Designing a minibinder against a DUF479 domain-containing protein

The site on this DUF479 domain-containing protein from Bacteroidota posed a mixed chemical problem. Its helices and loops placed hydrophobic side chains among charged and hydroxyl groups, so a binder had to cover nonpolar surface without depriving polar groups of partners.

Target sequence: MFAQKSVNFLAHAFLSGSNEEILIGNFVADSIKGKALETYSLDIQQGVFLHRAIDNFTDTHPLVMQCNSHIRPHFRKFSGVVTDIYFDHFLAKNWLDYTSLSLHDFANYVYALLQKNYEILPPQSKRILPWMMQQNWLEGYANFVVLQKVFNGMSNRTSFESGMEKAVEVLHSDYHFFEDRFHRFFPELIQFAADYLINQKVK

Starting sequence of the 83-residue helical binder: MKKSKKEKVEEKLEKFKKKREEFEKKVLKKVEKFLKKRGKKKEFIDKFLLLAKGDSEEGILVLAGIKGFTPEELKELKKILKQ

Modelled complex:
Amino acid sequence: MFAQKSVNFLAHAFLSGSNEEILIGNFVADSIKGKALETYSLDIQQGVFLHRAIDNFTDTHPLVMQCNSHIRPHFRKFSGVVTDIYFDHFLAKNWLDYTSLSLHDFANYVYALLQKNYEILPPQSKRILPWMMQQNWLEGYANFVVLQKVFNGMSNRTSFESGMEKAVEVLHSDYHFFEDRFHRFFPELIQFAADYLINQKVK
Amino acid sequence: MKKSKKEKVEEKLEKFKKKREEFEKKVLKKVEKFLKKRGKKKEFIDKFLLLAKGDSEEGILVLAGIKGFTPEELKELKKILKQ
């Protein structure tokens, strides 16, 4: 069962840098509560903190709030989740603007890393990983067919009508509106995440 | 010998890490040349490169800012990193 939190894994994984445990912590962050966090390595804990920092920066950013307000009539309390996945679409589509390592190689690296560490993943993360891999969400965000499967899966796992099965239709209808806000927002998020990670290393 | 599922996963991880390391070596060489051009001593360069290892290009720019490089030097570094 998905928590009410989004499944926007591509951006979070990309922003985690090259430290494997930071990426793992970022992936599982929504599934770790309270004192359970203290049982993980320090780098995994940093990944959880990074995830939360990214979410806070994103959720309070004016450009993201404009996107959320735009789609609120369709998705209500799920608007933030939908926007986050739309941004993963634009990240996947424009991947080579941000790195020279292919999206294919990066996606397979992330899947392999999470598979290697499967036993330490919390139950919710263990349940979602097979779906993410089978449907290849990380590469597939660029593809409307895969994106539709992502939203259908999220809609089927909520306990009430979310409307998310219509999210690809809405994205297509207002494509340039979301594309413009992503283009302006994502460089700021990259700067924020890079700053966060470097400040942890220099202490 | 048969390769287990775990061995296949590990091979994928090592292949990706090797590609990333090759790319990062190229980036760090550019950073090293930049630091030498700016007259930095070996000790400074070695510590800077150690901290920059594994960081994104944006992270390297942040590190340079923390270490007191001027806005003009940061602009030059940014241009070098994008090449």

Binding was never measured; every structure and outcome described here was computed. In each trial, a script chose mutations in the binder, and the variant was compared with the running best.

Trial 1 changed glycine 54 to tyrosine and isoleucine 66 to leucine. The loop glycine's backbone had hydrogen-bonded to target Ser18, while the isoleucine grazed target Ile198, Asn199 and Val202. The pair was predicted to weaken binding greatly and was discarded. No reliable pose emerged. The loop may have needed glycine's small size or conformational freedom, but this trial did not separate the mutations.

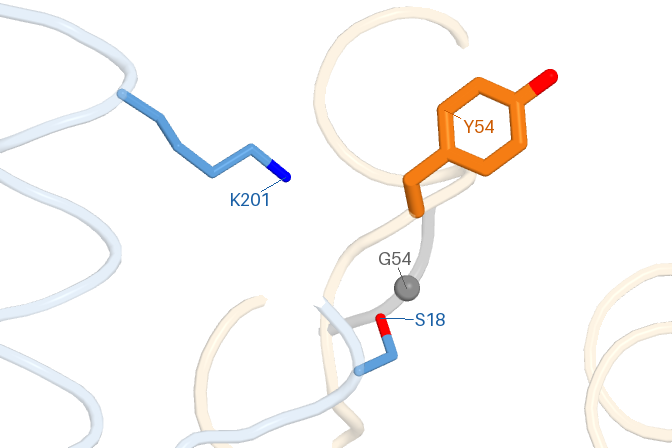
Glycine 54 to tyrosine, overlaid on the earlier pose near target Ser18 and Lys201, with the old residue gray, the new orange and the target's residues blue. Each close-up shows one of several predicted models, with close polar atoms joined by dashes; the text goes by what most predictions agree on, which may be fewer bonds.

Trial 2 changed lysine 5 to phenylalanine, lysine 53 to serine and aspartate 55 to methionine. Lys5 had no steady partner, the Lys53 backbone bonded to target Lys201, and Asp55 lay against target Ile198 while forming a salt bridge with Lys201. Predicted binding strengthened, and this variant became the running best. Phe5 met target Gln115, Ser53 kept the backbone bond, and Met55 stayed on Ile198 without the salt bridge. Among other shifts, binder Arg20 gained a hydrogen bond to the target's Gly17 backbone. Added nonpolar packing may have helped, though no single mutation could be credited.

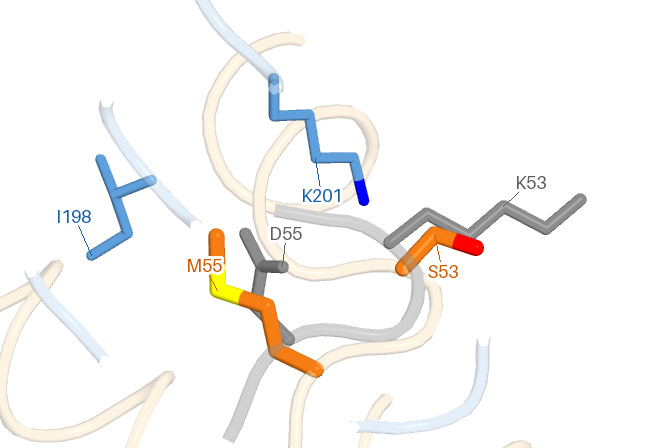
Aspartate 55 to methionine and lysine 53 to serine, beside target Ile198 and Lys201.

Trial 3 changed leucine 81 to serine in the fourth helix, where the leucine only brushed target Ser100. The mutation was predicted to weaken binding and was dropped. Serine made the same marginal contact, but contacts along the binder's first helix rearranged, suggesting that leucine had supported the binder's own fold.

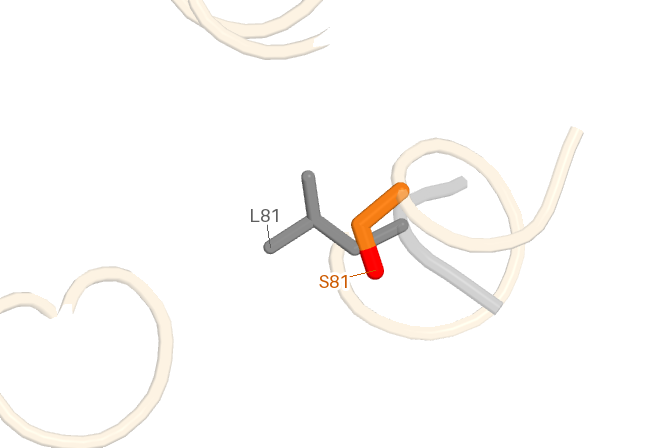
Leucine 81 to serine, with no target residue close enough to draw.

Trial 4 changed lysine 47 to serine, at a second-helix position without steady target contact. Predicted binding was essentially unchanged, and the running best stood. Serine found no partner either, consistent with a position outside the interface.

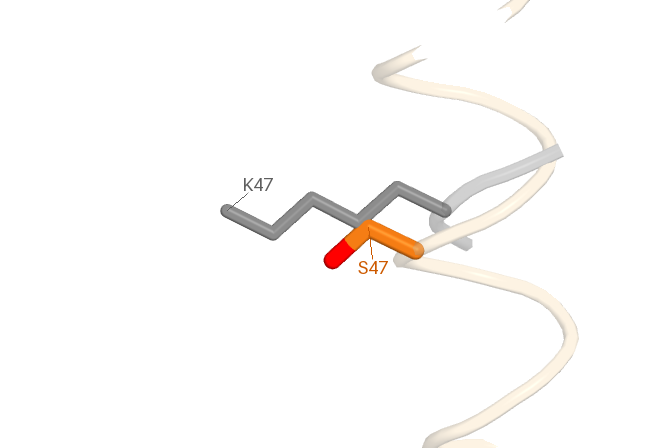
Lysine 47 to serine, with no target residue within drawing range.

Trial 5 changed glycine 59 to alanine in the third helix, where glycine lightly touched target Ala194. This was predicted to strengthen binding and was carried forward. Alanine only grazed target Ala194 and Ile198, so contacts explained little; its greater helix propensity may have steadied this segment.

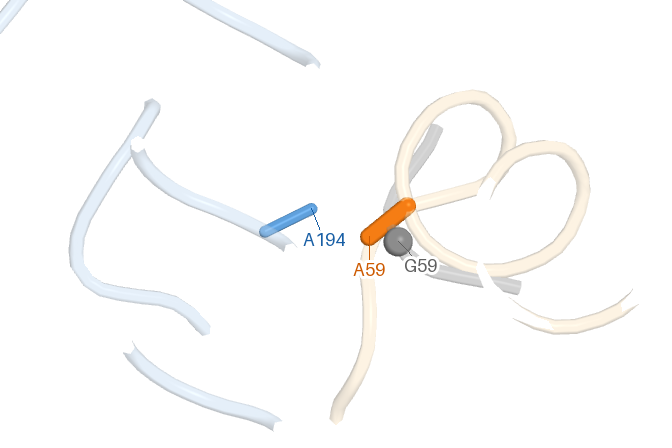
Glycine 59 to alanine, near target Ala194.

Trial 6 changed serine 56 to alanine and lysine 82 to tryptophan. The loop serine had rested on target Phe14, and the fourth-helix lysine had bonded to the backbone of target Asp97. Together they were predicted to strengthen binding, and both were kept. Ala56 remained on Phe14, while Trp82 hydrogen-bonded to the target's Leu96 backbone and lay against its Tyr98. Binder Glu58 also gained a backbone-to-backbone bond with that tyrosine. An indole offers both a hydrogen-bond donor and a broad face, which plausibly suited this patch, although alanine may also have contributed.

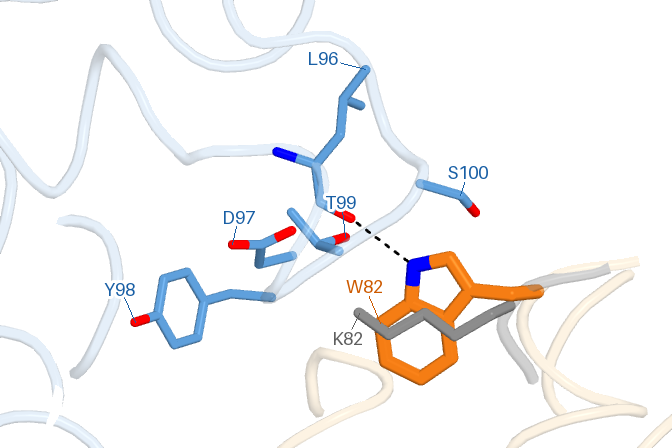
Lysine 82 to tryptophan, alongside target Leu96 through Ser100.

Trial 7 changed glutamate 58 to tyrosine in the third helix. Besides its backbone bond, the glutamate had contacted target Tyr98 and Ile190. Modelled binding strengthened, so the mutation joined the running best. Tyrosine preserved these interactions and also reached target Pro187. An aromatic ring probably matched this largely nonpolar surface better than a carboxylate, which is costly to remove from water.

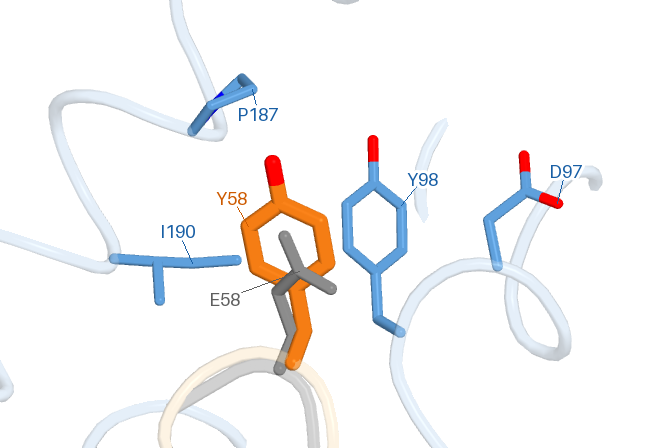
Glutamate 58 to tyrosine, among target Asp97, Tyr98, Pro187 and Ile190.

Trial 8 changed glutamate 24 to arginine and leucine 81 to alanine. The original residues had only skimmed target Ser18 and Ser100, respectively. The combination was predicted to weaken binding sharply and was rejected. Arg24 had no steady partner, Ala81 remained marginal, and binder Lys12 lost its hold on target Asn108 and Ala112. Removing the leucine may again have disturbed internal packing, but the charge reversal could have shared responsibility.

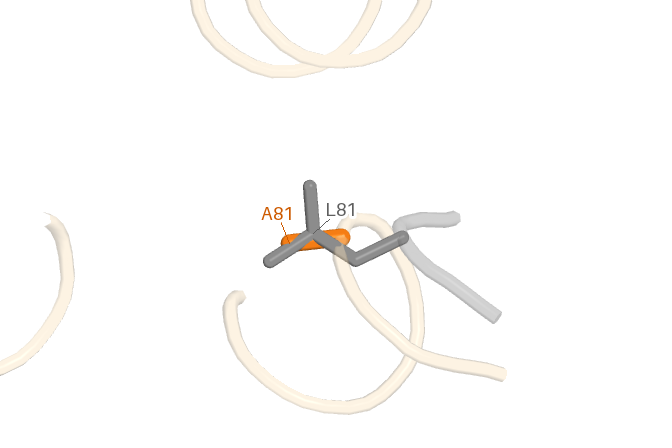
Leucine 81 to alanine, with no target residue near enough to show.

Trial 9 changed phenylalanine 23 to histidine, leucine 51 to alanine and isoleucine 66 to phenylalanine. Phe23 had covered target Ser100 and Leu101, the Leu51 backbone bonded to target Lys201, and Ile66 now grazed target Gln191 and Asp195. Predicted binding stayed about level, and none was retained. His23 kept the Leu101 contact and hydrogen-bonded to Ser100 and the Leu101 backbone. Ala51 lost the Lys201 bond, while Phe66 settled against Gln191. Gains and losses may have cancelled.

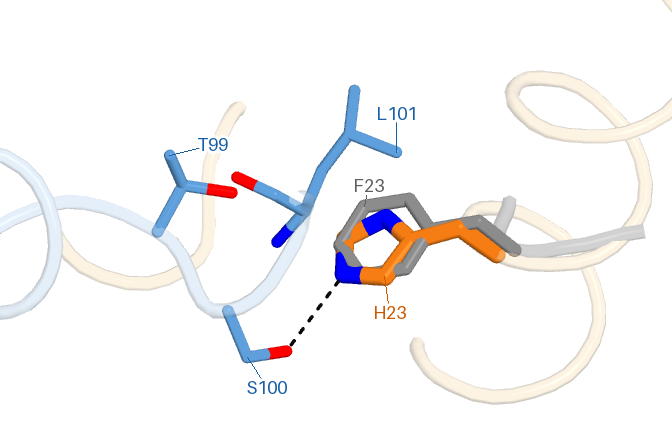
Phenylalanine 23 to histidine, beside target Thr99, Ser100 and Leu101.

Trial 10 changed serine 53 to tryptophan, at a loop position whose backbone bonded to target Lys201. The prediction was for weaker binding, so serine stayed. The bond survived, leaving the result unexplained by contacts; perhaps the loop accommodated a bulky ring poorly.

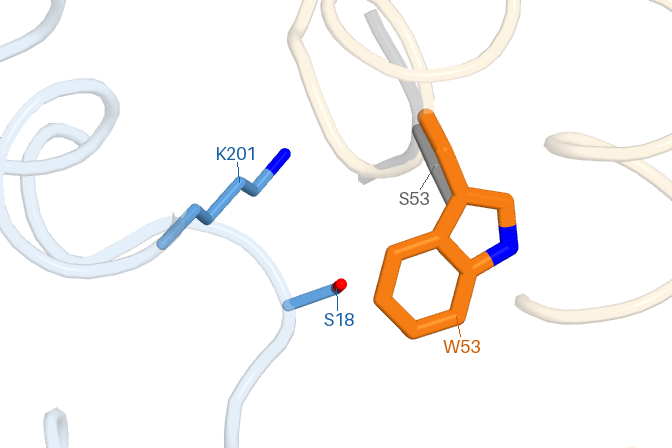
Serine 53 to tryptophan, near target Ser18 and Lys201.

Trial 11 changed glutamate 57 to phenylalanine. This third-helix glutamate had hydrogen-bonded to target Thr99 and Ser100, including the latter's backbone. The mutation was predicted to weaken binding severely and was discarded. Phenylalanine still touched Thr99 but made none of those bonds, and binder Tyr58 lost contact with target Pro187. The target loop's polar groups were probably left unsatisfied, a cost that new bonds to target Ser18 did not offset.

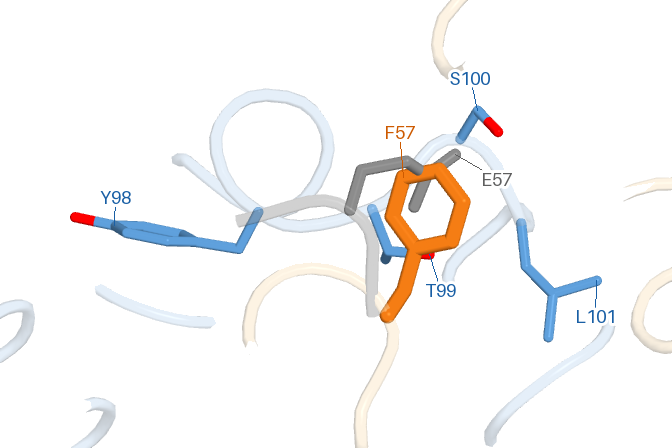
Glutamate 57 to phenylalanine, alongside target Tyr98 through Leu101.

Trial 12 changed phenylalanine 23 to glutamine and isoleucine 66 to leucine. The former had lain on target Ser100 and Leu101, and the latter had brushed target Gln191 and Asp195. Computed binding hardly moved, and neither was adopted. Gln23 bonded to Ser100 while staying against Leu101, and Leu66 remained peripheral. Tolerance of leucine here suggested that the glycine mutation had caused the loss in trial 1, although the surrounding design differed.

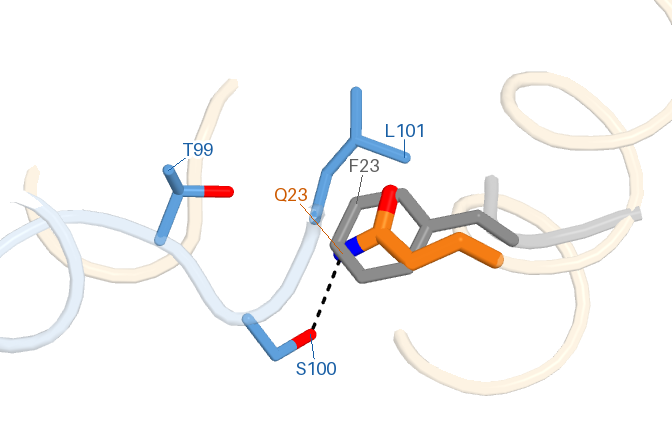
Phenylalanine 23 to glutamine, beside target Thr99, Ser100 and Leu101.

Trial 13 changed arginine 20 to aspartate in the first helix. Arginine had bonded to the target's Gly17 backbone and rested against its Ser18, Phe106 and Tyr109. Predicted binding weakened greatly, and the running best was retained. Aspartate merely grazed target Leu101, probably being too short to fill the space, and its carboxylate could not donate a hydrogen bond.

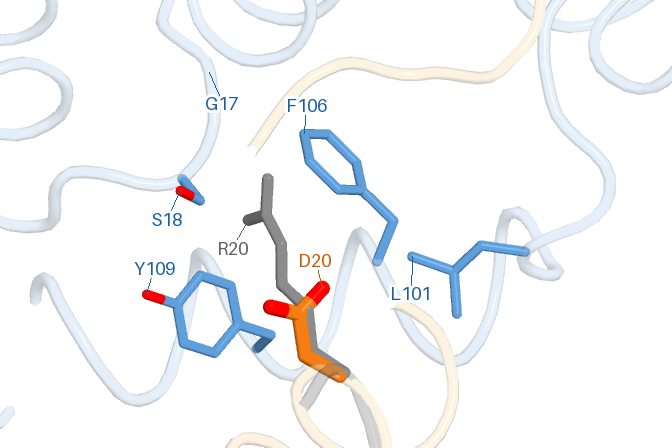
Arginine 20 to aspartate, among target Gly17, Ser18, Leu101, Phe106 and Tyr109.

Trial 14 changed arginine 20 to lysine and serine 53 to threonine, replacing residues bonded to target Gly17 and Lys201, respectively. The pair was predicted to leave binding much the same and was not kept. Thr53 preserved its backbone bond, whereas Lys20 retained only the contact with target Tyr109. A long, positive side chain therefore seemed more important than the Gly17 bond itself.

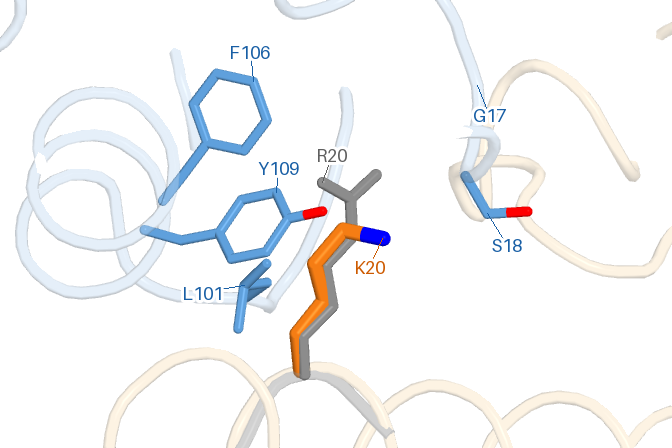
Arginine 20 to lysine, among target Gly17, Ser18, Leu101, Phe106 and Tyr109.

Trial 15 changed leucine 63 to isoleucine in the third helix, where leucine lightly touched target Ile198. No appreciable change in binding was predicted, and leucine remained. Isoleucine engaged Ile198 more fully, and binder Gly54 gained a backbone-to-backbone bond with target Ser18, but these additions apparently mattered little.

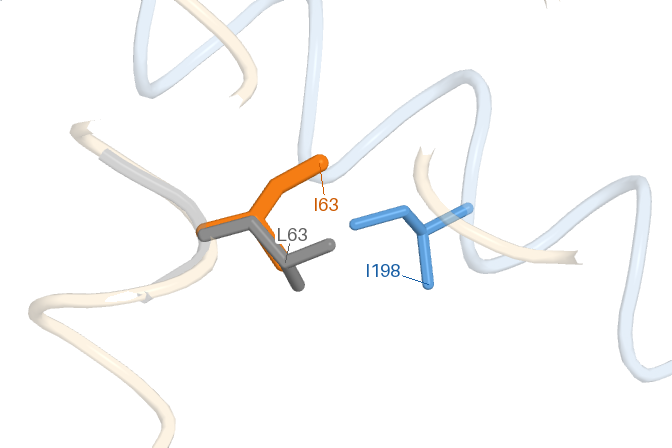
Leucine 63 to isoleucine, near target Ile198.

The overall best design came from trial 7 and carried Phe5, Ser53, Met55, Ala56, Tyr58, Ala59 and Trp82. Its interface was modelled confidently, and it was predicted to bind far more strongly than the starting design.

Final sequence: MKKSFKEKVEEKLEKFKKKREEFEKKVLKKVEKFLKKRGKKKEFIDKFLLLASGMAEYAILVLAGIKGFTPEELKELKKILWQ

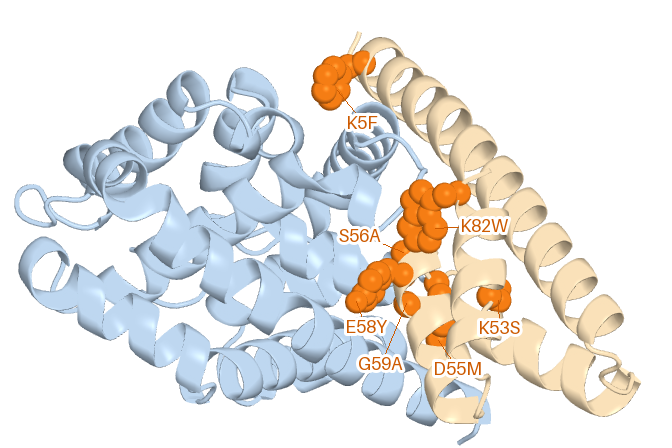
The whole final complex, with the target pale blue, the binder pale orange and the side chains that differ from the start as orange spheres.

Overall, the predictions favored a binder that matched the target patch by patch. Binder position 20 called for a long, positive side chain against target Tyr109, position 57 for a hydrogen-bond acceptor such as glutamate at target Thr99 and Ser100, and position 58 for an aromatic ring against target Tyr98, Pro187 and Ile190. Alanine was preferred to glycine at 59, while Trp82, Ala56, Met55, Ser53 and Phe5 were supported only in combination. Binder Leu13 and Phe16 supplied further packing around target Tyr109, flanked by salt bridges, but went untested. Position 23 accepted either aromatic or neutral polar side chains. The predictions argued against aspartate at 20, phenylalanine at 57, tryptophan at 53, small replacements for leucine at 81 and, less certainly, a bulky ring in place of glycine at 54.